# Reading the interface between a minibinder and an ArsR/SmtB regulator

Target sequence: MHDEMVFVEHAKLLTLLANEKRLLIASHLLGAELSVNELADKVGLSQSALSQHLARFRAARVVTTRREAQTIYYSTSDDSIRRVLETVGEIFARDARPAAKST

Starting binder sequence: PDYEAIFGISLEDFIAMYNAIVTDEIDFEAFAEYDRRIKAQAGPQVLERFLFFLASVYEASEERGEPFSEEELEALFAGFIRMIQQ

This is the structural model for those sequences.
Amino acid sequence: MHDEMVFVEHAKLLTLLANEKRLLIASHLLGAELSVNELADKVGLSQSALSQHLARFRAARVVTTRREAQTIYYSTSDDSIRRVLETVGEIFARDARPAAKST
Amino acid sequence: PDYEAIFGISLEDFIAMYNAIVTDEIDFEAFAEYDRRIKAQAGPQVLERFLFFLASVYEASEERGEPFSEEELEALFAGFIRMIQQ
Repeated sequence: MHDEMVFVEHAKLLTLLANEKRLLIASHLLGAELSVNELADKVGLSQSALSQHLARFRAARVVTTRREAQTIYYSTSDDSIRRVLETVGEIFARDARPAAKST
Repeated sequence: PDYEAIFGISLEDFIAMYNAIVTDEIDFEAFAEYDRRIKAQAGPQVLERFLFFLASVYEASEERGEPFSEEELEALFAGFIRMIQQ
């Protein structure tokens, strides 16, 4: 019922973020409003490849688009995306450091 | 219609792009080539409109709960191509 619907939404978010390029895209969109061209340059993708990843963000309804003249800008203020990225980043930062400290 | 002559990519290419979103298996080099072909044939603004359109097709299929068939995809692509020829 209501609780089962929450797990569906949790799984959708985790599936969206289960891709290294989409994690990188999300990190940029949390920090700035960017055009497709600007974002493509930052993440090292073609415009088409980036737009395919952005389609999944749009389908998840976690991004905002804004048209100015002939350019479409993307951003996100989704708190769930921000918190997941922060938590995962913290987990892997700790895991990445233990071996270096012990030598 | 000869979509490749009009727009730079074929119907088969369009279906491949849609399916790549659905399966989350984006072929980086192939999609860079699609960009180049569409830009060369129809220009950068039409490419941007096309990519927004393709994303909207994916969104619609997600909202209804199942992927579009090839027949449905052909109708959608044909509609887009007719729009840009005006």

The target is an ArsR/SmtB family metalloregulator, a transcription factor from Rhizobium, and the binder is a helical miniprotein of 86 residues. The site centres on the target helix running from Gln47 to Ala59, with neighbouring loops and strands, and includes several arginines. The binder meets it with helices 2, 3 and 4 and one loop.

Every structure and every effect on binding described here is computed, resting on a prediction model's judgement of the interface rather than on measurement. Each mutant is built from the running best and compared with it. Target residues are labelled as such, and all others belong to the binder.

## 1. Met17Ser

Met17, in helix 2, only grazes target Ser48 and Gln52. With serine here, the mutant ranks lower than the start. No reliable bound arrangement is predicted. The slight contacts explain little, so methionine may instead support the binder's own packing.

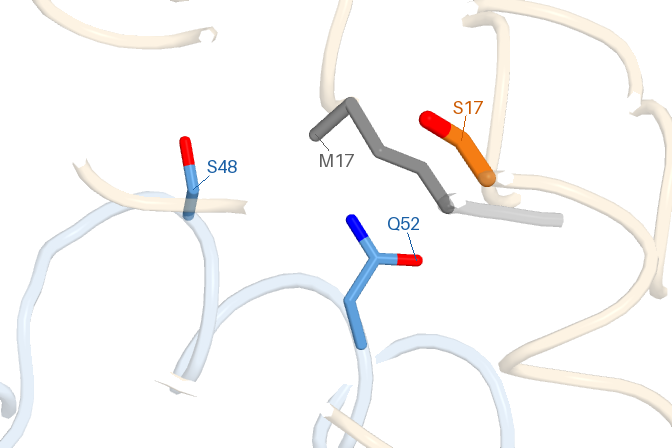
Met17Ser, with the old side chain in gray, the new one in orange, and target Ser48 and Gln52 in blue. Each close-up shows one of several predicted models, with close polar atoms joined by dashes; the text goes by what most predictions agree on, which may be fewer bonds.

## 2. Asp24Tyr

Loop residue Asp24 forms a salt bridge with target Arg22 and rests against target Arg56. The tyrosine mutant is expected to be a much weaker binder. Its placement is uncertain, plausibly because a bulky, neutral ring cannot replace a compact negative charge beside these arginines.

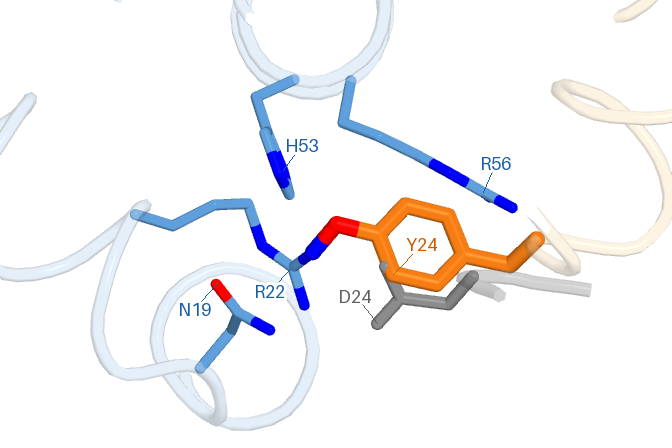
Asp24Tyr with target Asn19, Arg22, His53 and Arg56.

## 3. Leu47Ser

Leu47, in helix 4, lightly brushes target Gln47 and Ser48. Serine ranks far worse, and the complex has no dependable geometry. Such a cost for so little contact suggests that leucine helps hold the binder in shape.

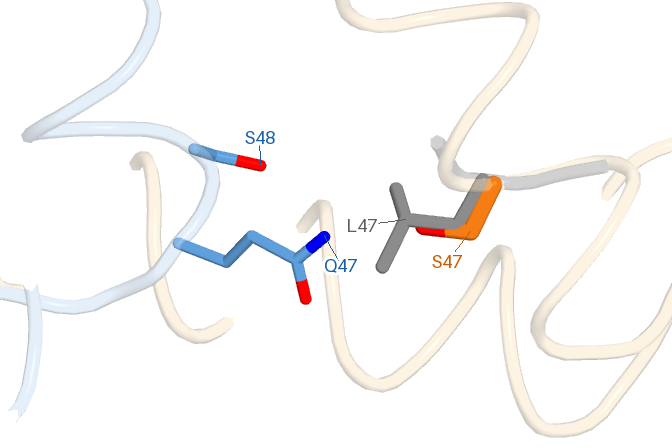
Leu47Ser, overlaid on the earlier pose, with target Gln47 and Ser48.

## 4. Ala32Lys and Ala55Glu

Ala32, in helix 3, just reaches target Ser46, while the binder's Ala55, in helix 4, lies against the target's Ala55. This mutant ranks far higher and becomes the running best, carrying both changes forward.

Lys32 remains marginal. Glu55 hydrogen-bonds to target Ser51 and Tyr74, forms a salt bridge with target Arg58, and lies along target Leu54 and Ala55. Elsewhere, Gln45 gains contact with target Gln70. Glutamate probably helps by reaching polar partners that alanine cannot, although the paired changes leave the credit unassigned.

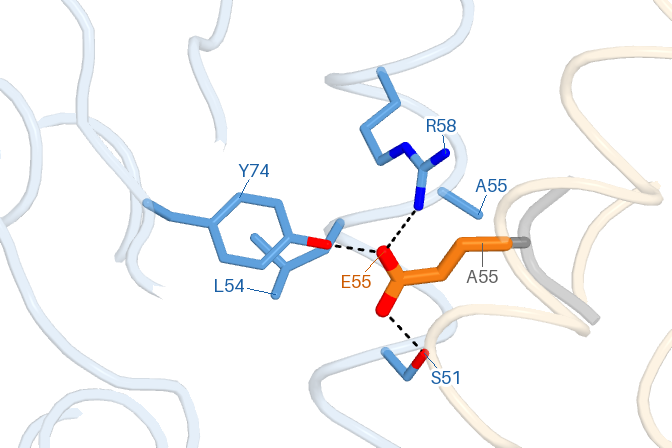
Ala55Glu with target Ser51, Leu54, Ala55, Arg58 and Tyr74.

## 5. Leu47His

Histidine replaces the leucine bordering target Gln47 and Ser48. The result is far inferior by the score and cannot be placed with confidence. A larger polar residue fails as the small one does, which points to a need for leucine's hydrophobic shape.

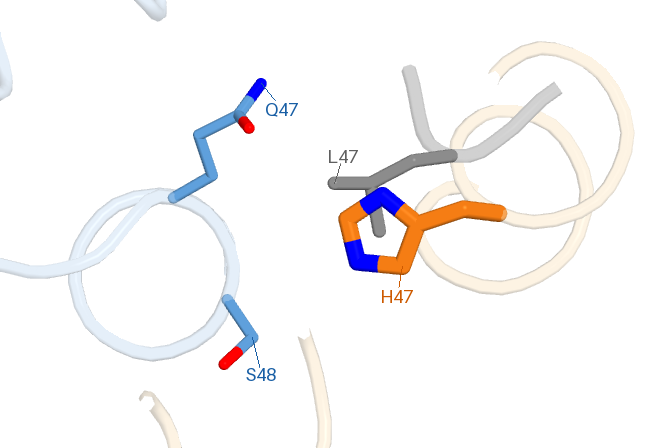
Leu47His with target Gln47 and Ser48.

## 6. Glu55His

Glu55 ties together target Ser51, Arg58 and Tyr74. With histidine, the design ranks much lower, and no trustworthy complex emerges. A mostly neutral ring presumably cannot reproduce the carboxylate's combination of salt bridge and hydrogen bonds.

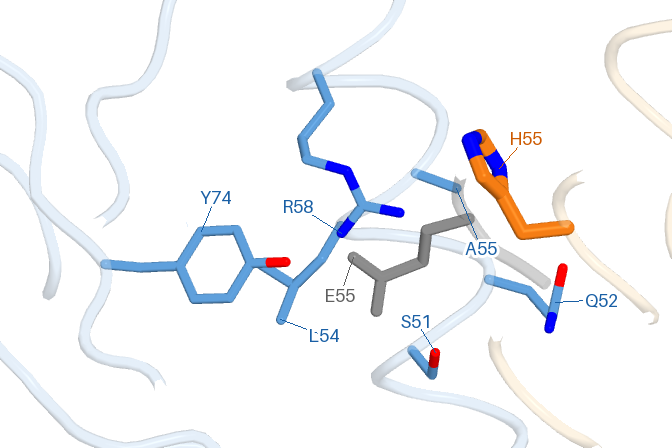
Glu55His with target Ser51, Arg58, Tyr74 and their neighbours.

## 7. Ile21Glu and Asp24Arg

Ile21, in helix 2, sits against target Gln52 and Ala55, and Asp24 engages target Arg22, Gln52 and Arg56. The double mutant is expected to be a far weaker binder. Its docking is unresolved. Burying a charge at position 21 could be responsible, as could bringing another arginine up to the target's own.

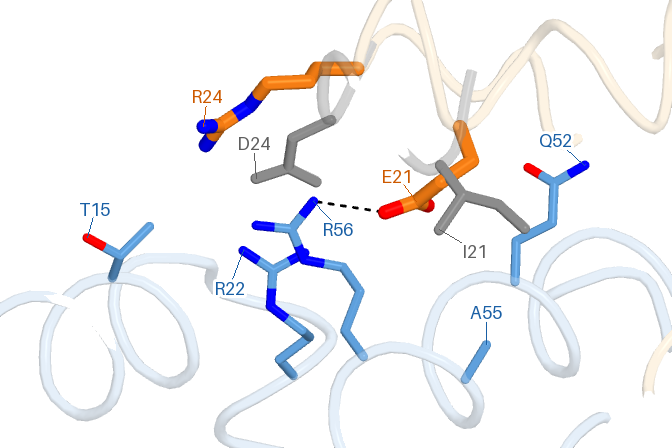
Ile21Glu and Asp24Arg with target Arg22, Gln52, Ala55 and Arg56.

## 8. Phe52Glu

Phe52, in helix 4, covers target Arg58, Thr65 and Ile72. Glutamate here ranks far worse. It keeps contact with target Ile72 and gains a salt bridge to target Arg67, but leaves target Arg58 and Thr65. The new charge pair apparently cannot repay the loss of the ring's packing.

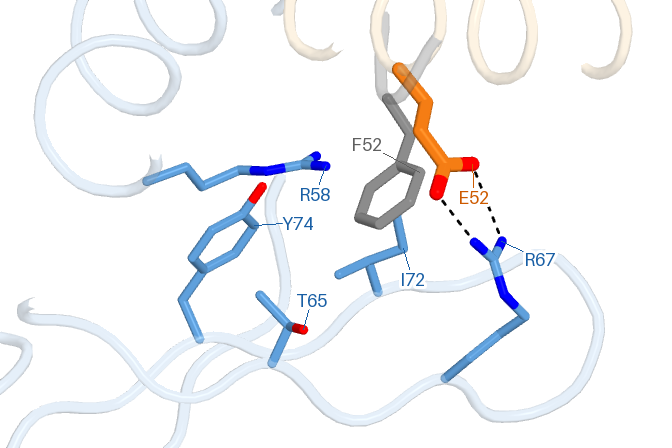
Phe52Glu with target Arg58, Thr65, Arg67 and Ile72.

## 9. Phe52Trp and Tyr58Trp

Phe52 spans target Arg58, Thr65 and Ile72, while Tyr58, further along helix 4, leans on target Ala55, Arg56 and Ala59. The mutant with both tryptophans is greatly inferior by the score.

Trp58 retains tyrosine's partners, but Trp52 keeps only target Arg58, and Gln45 loses target Gln70. A poor fit at position 52 is plausible, though either larger ring could contribute.

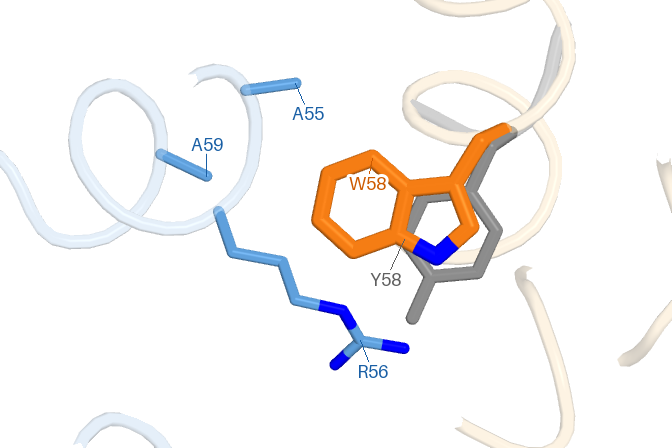
Tyr58Trp, with the old binder overlaid on the new pose, beside target Ala55, Arg56 and Ala59.

## 10. Phe31Leu

Phe31, in helix 3, presses against target Ser48 and Ala49. The leucine mutant is expected to be a much stronger binder and becomes the running best.

Leu31 keeps those partners and adds target Gln52, which also gains backbone hydrogen bonds with Met17 and Ile21. Ile26 trades target Ala49 for target His53. The smaller side chain probably lets this part of the binder settle more snugly against the target helix.

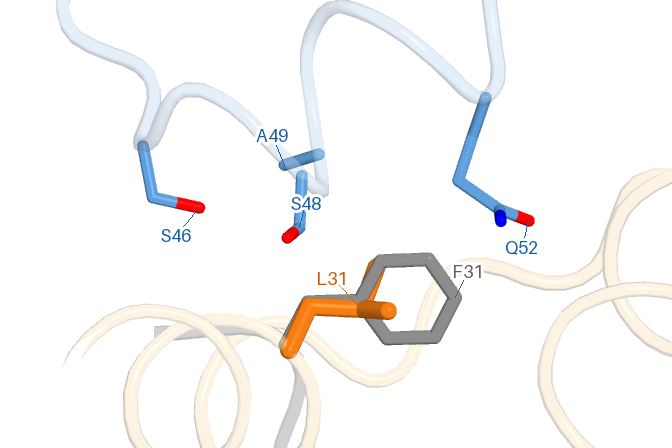
Phe31Leu with target Ser46, Ser48, Ala49 and Gln52.

## 11. Ile21Leu and Arg49Gln

Ile21 contacts target Gln52, Ala55 and Arg56, whereas Arg49, in helix 4, has no lasting partner on the target. The mutant ranks lower. Both positions keep their contact patterns, but Gln45 loses target Gln70 and Phe52 loses target Thr65. This suggests a subtle shift that cannot be pinned on either change.

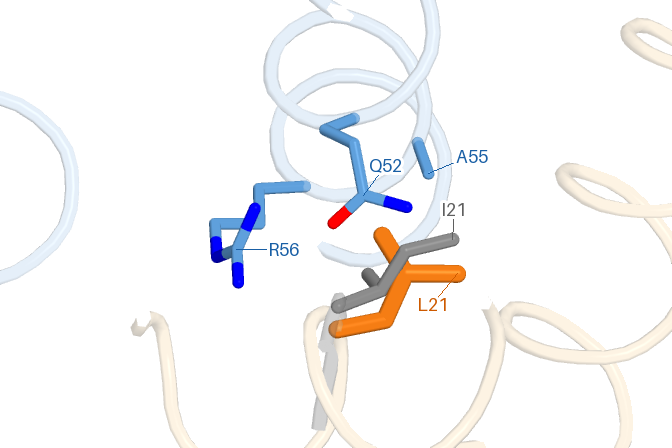
Ile21Leu with target Gln52, Ala55 and Arg56.

## 12. Met17Leu and Glu59Asp

Met17 has a backbone hydrogen bond with target Gln52, and Glu59, in helix 4, forms a salt bridge with target Arg58. Together the changes rank far worse, leaving the binding geometry uncertain. Both preserve chemical class, so shape or reach probably matters at one or both positions.

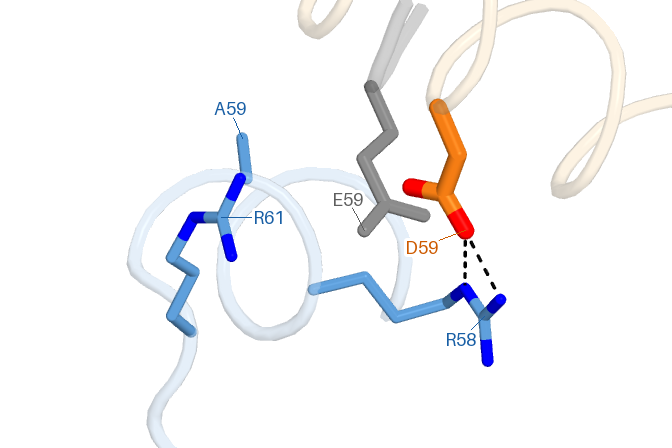
Glu59Asp with target Arg58, Ala59 and Arg61.

## 13. Phe28Glu and Ser56Asp

Phe28, in helix 3, rests on target Leu45 and Ala49, and Ser56, in helix 4, hydrogen-bonds to target Arg58. This mutant is superior by the score, so both changes enter the running best.

Glu28 hardly reaches the ring's former partners, while Asp56 forms a salt bridge with target Arg58. Better charge pairing may outweigh the lost packing, but neither change is tested alone.

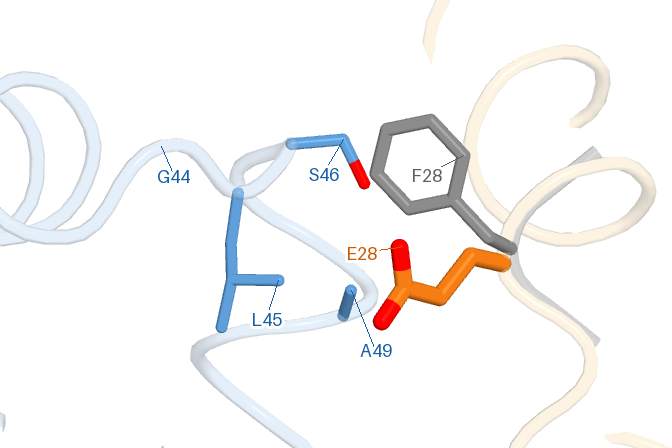
Phe28Glu with target Gly44, Leu45, Ser46 and Ala49.

## 14. Asp35Ser and Leu51Pro

Asp35, in helix 3, hydrogen-bonds to the backbone of target Gln47 and Ser48. Leu51, in helix 4, lies against the same residues and target Ser51. The mutant ranks much lower and has no convincing docked position. Serine may cap the start of the target helix less well than aspartate, and proline may distort helix 4.

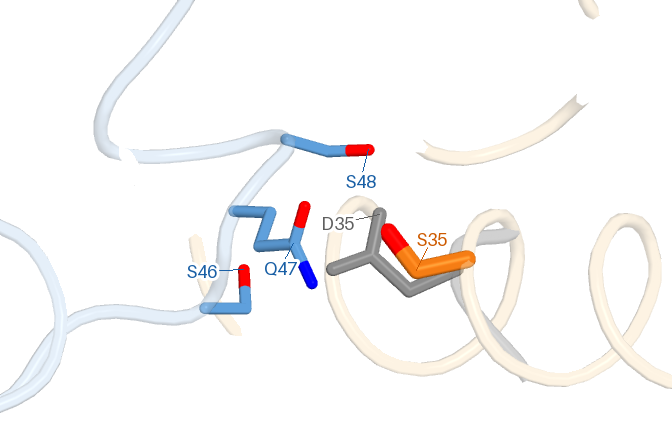
Asp35Ser, overlaid on the earlier pose, with target Ser46, Gln47 and Ser48.

## 15. Phe52Ala

This change removes the ring that covers target Arg58, Thr65 and Ile72. A far weaker binder is expected. Ala52 only skims target Arg58 and Ile72. Because no charge is introduced, the result supports the idea that phenylalanine's packing itself matters.

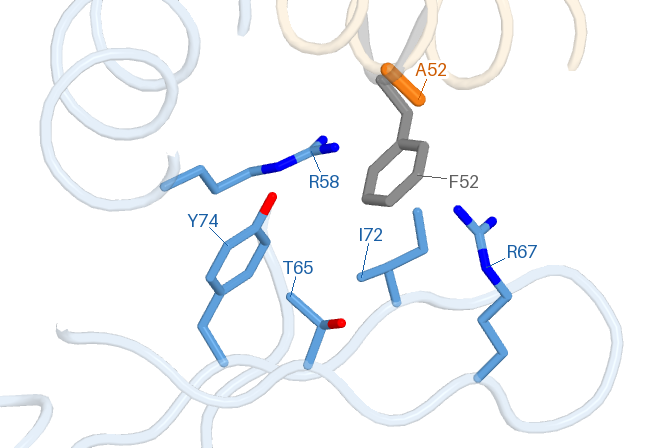
Phe52Ala with target Arg58, Thr65 and Ile72.

## 16. Asp24Ser and Ile26Val

In the loop, Asp24 now has salt bridges to target Arg22 and Arg56, and Ile26 touches target Gln52 and His53. The smaller pair ranks worse. Ser24 offers just a hydrogen bond to target Arg56, and Val26 loses target His53. Either loss could account for the drop.

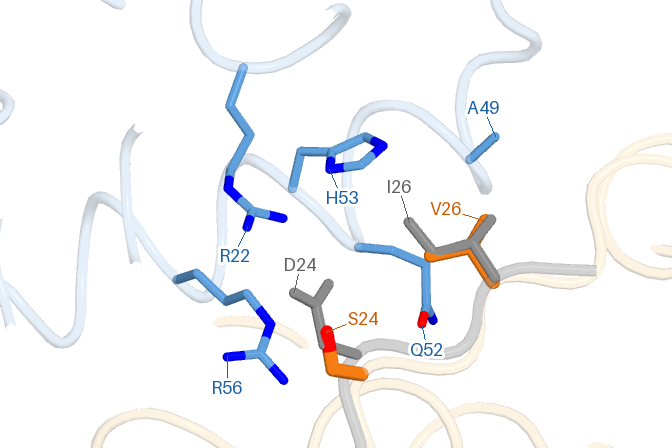
Asp24Ser and Ile26Val with target Arg22, Gln52, His53 and Arg56.

## 17. Phe52Glu and Tyr58Phe

Phe52 sits over target Arg58, Thr65 and Ile72, and Tyr58 over target Ala55, Arg56 and Ala59. By the score, the mutant is far inferior. Phe58 keeps tyrosine's contacts, while Glu52 again trades packing for a salt bridge with target Arg67. Given mutant 8, Phe52Glu is the likelier cause.

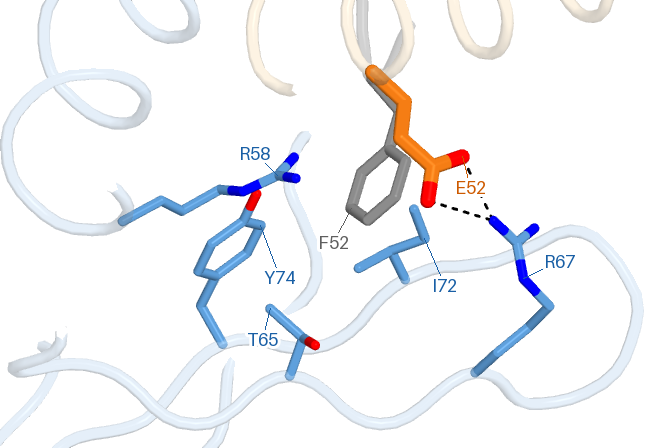
Phe52Glu with target Arg58, Thr65, Arg67, Ile72 and Tyr74.

## 18. Thr23Ile and Leu47Pro

Thr23, in helix 2, grazes target Arg56, as Leu47 does target Gln47 and Ser48. This mutant ranks far lower. Neither new residue holds a target contact, and although Glu28 gains hydrogen bonds to target Ser46, Asp35 loses its bonds to the target backbone. Proline may disturb the packing around helix 4, consistent with the other changes at position 47, though Ile23 could contribute.

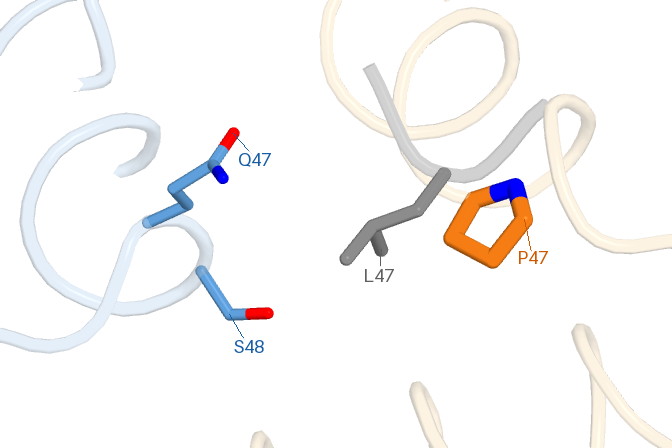
Leu47Pro with target Gln47 and Ser48.

## 19. Asp56Leu and Glu62Asp

Asp56 pairs with target Arg58, and Glu62, also in helix 4, touches target Ala59. The mutant is expected to be a weaker binder. Asp62 keeps its contact, but Leu56 merely rests against target Arg58, and Glu59 also loses its salt bridge to that arginine. A thinner charge network is the likely explanation, though the changes are not separated.

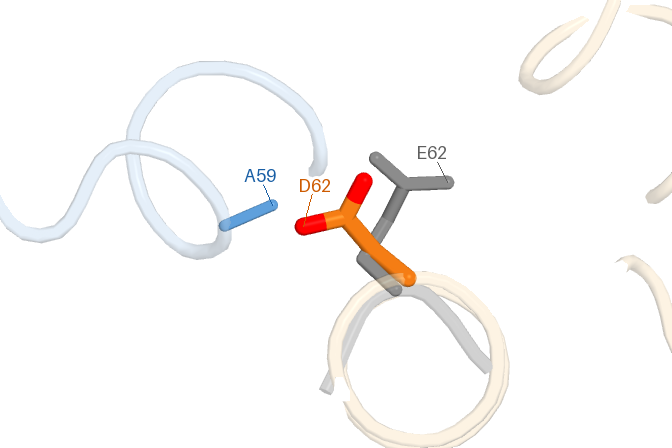
Glu62Asp with target Ala59.

## What the target wants from a binder

The best design overall is mutant 13, which carries Phe28Glu, Phe31Leu, Ala32Lys, Ala55Glu and Ser56Asp. It ranks far higher than the start, and its interface is predicted with confidence.

Final binder sequence: PDYEAIFGISLEDFIAMYNAIVTDEIDEEALKEYDRRIKAQAGPQVLERFLFFLEDVYEASEERGEPFSEEELEALFAGFIRMIQQ

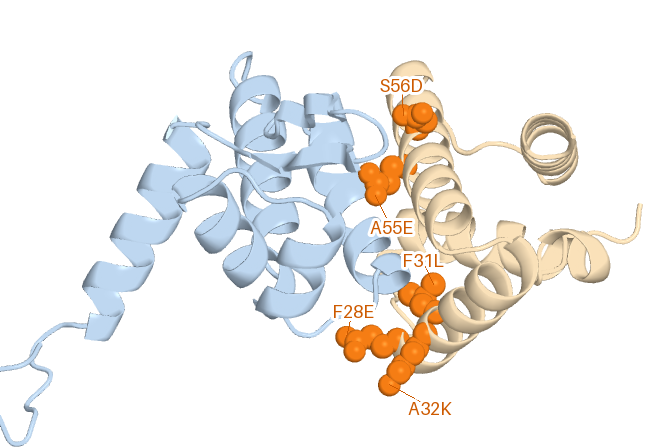
The final complex, with the target in pale blue, the binder in pale orange, and side chains that differ from the start as orange spheres.

The predictions favor acidic side chains facing the target's arginines. Glu55, Asp56 and Glu59 surround target Arg58, Glu59 and Glu63 meet target Arg61, and Asp24 pairs with target Arg22 and Arg56. Carboxylates also supply hydrogen bonds, from Glu55 to target Ser51 and Tyr74 and from Asp35 to the start of the target helix.

They also favor hydrophobic residues of fitting size: phenylalanine at 52 over target Arg58, Thr65 and Ile72, and leucine rather than phenylalanine at 31. Ile21, Ile26, Leu51 and Tyr58 continue the packing along the target helix. Met17 and Leu47 appear worth keeping despite their sparse target contacts.

The modelled results argue against removing the negative charges at 24 and 55, exchanging the ring at 52 for a small or charged side chain, making position 47 polar and, probably, putting proline into helix 4.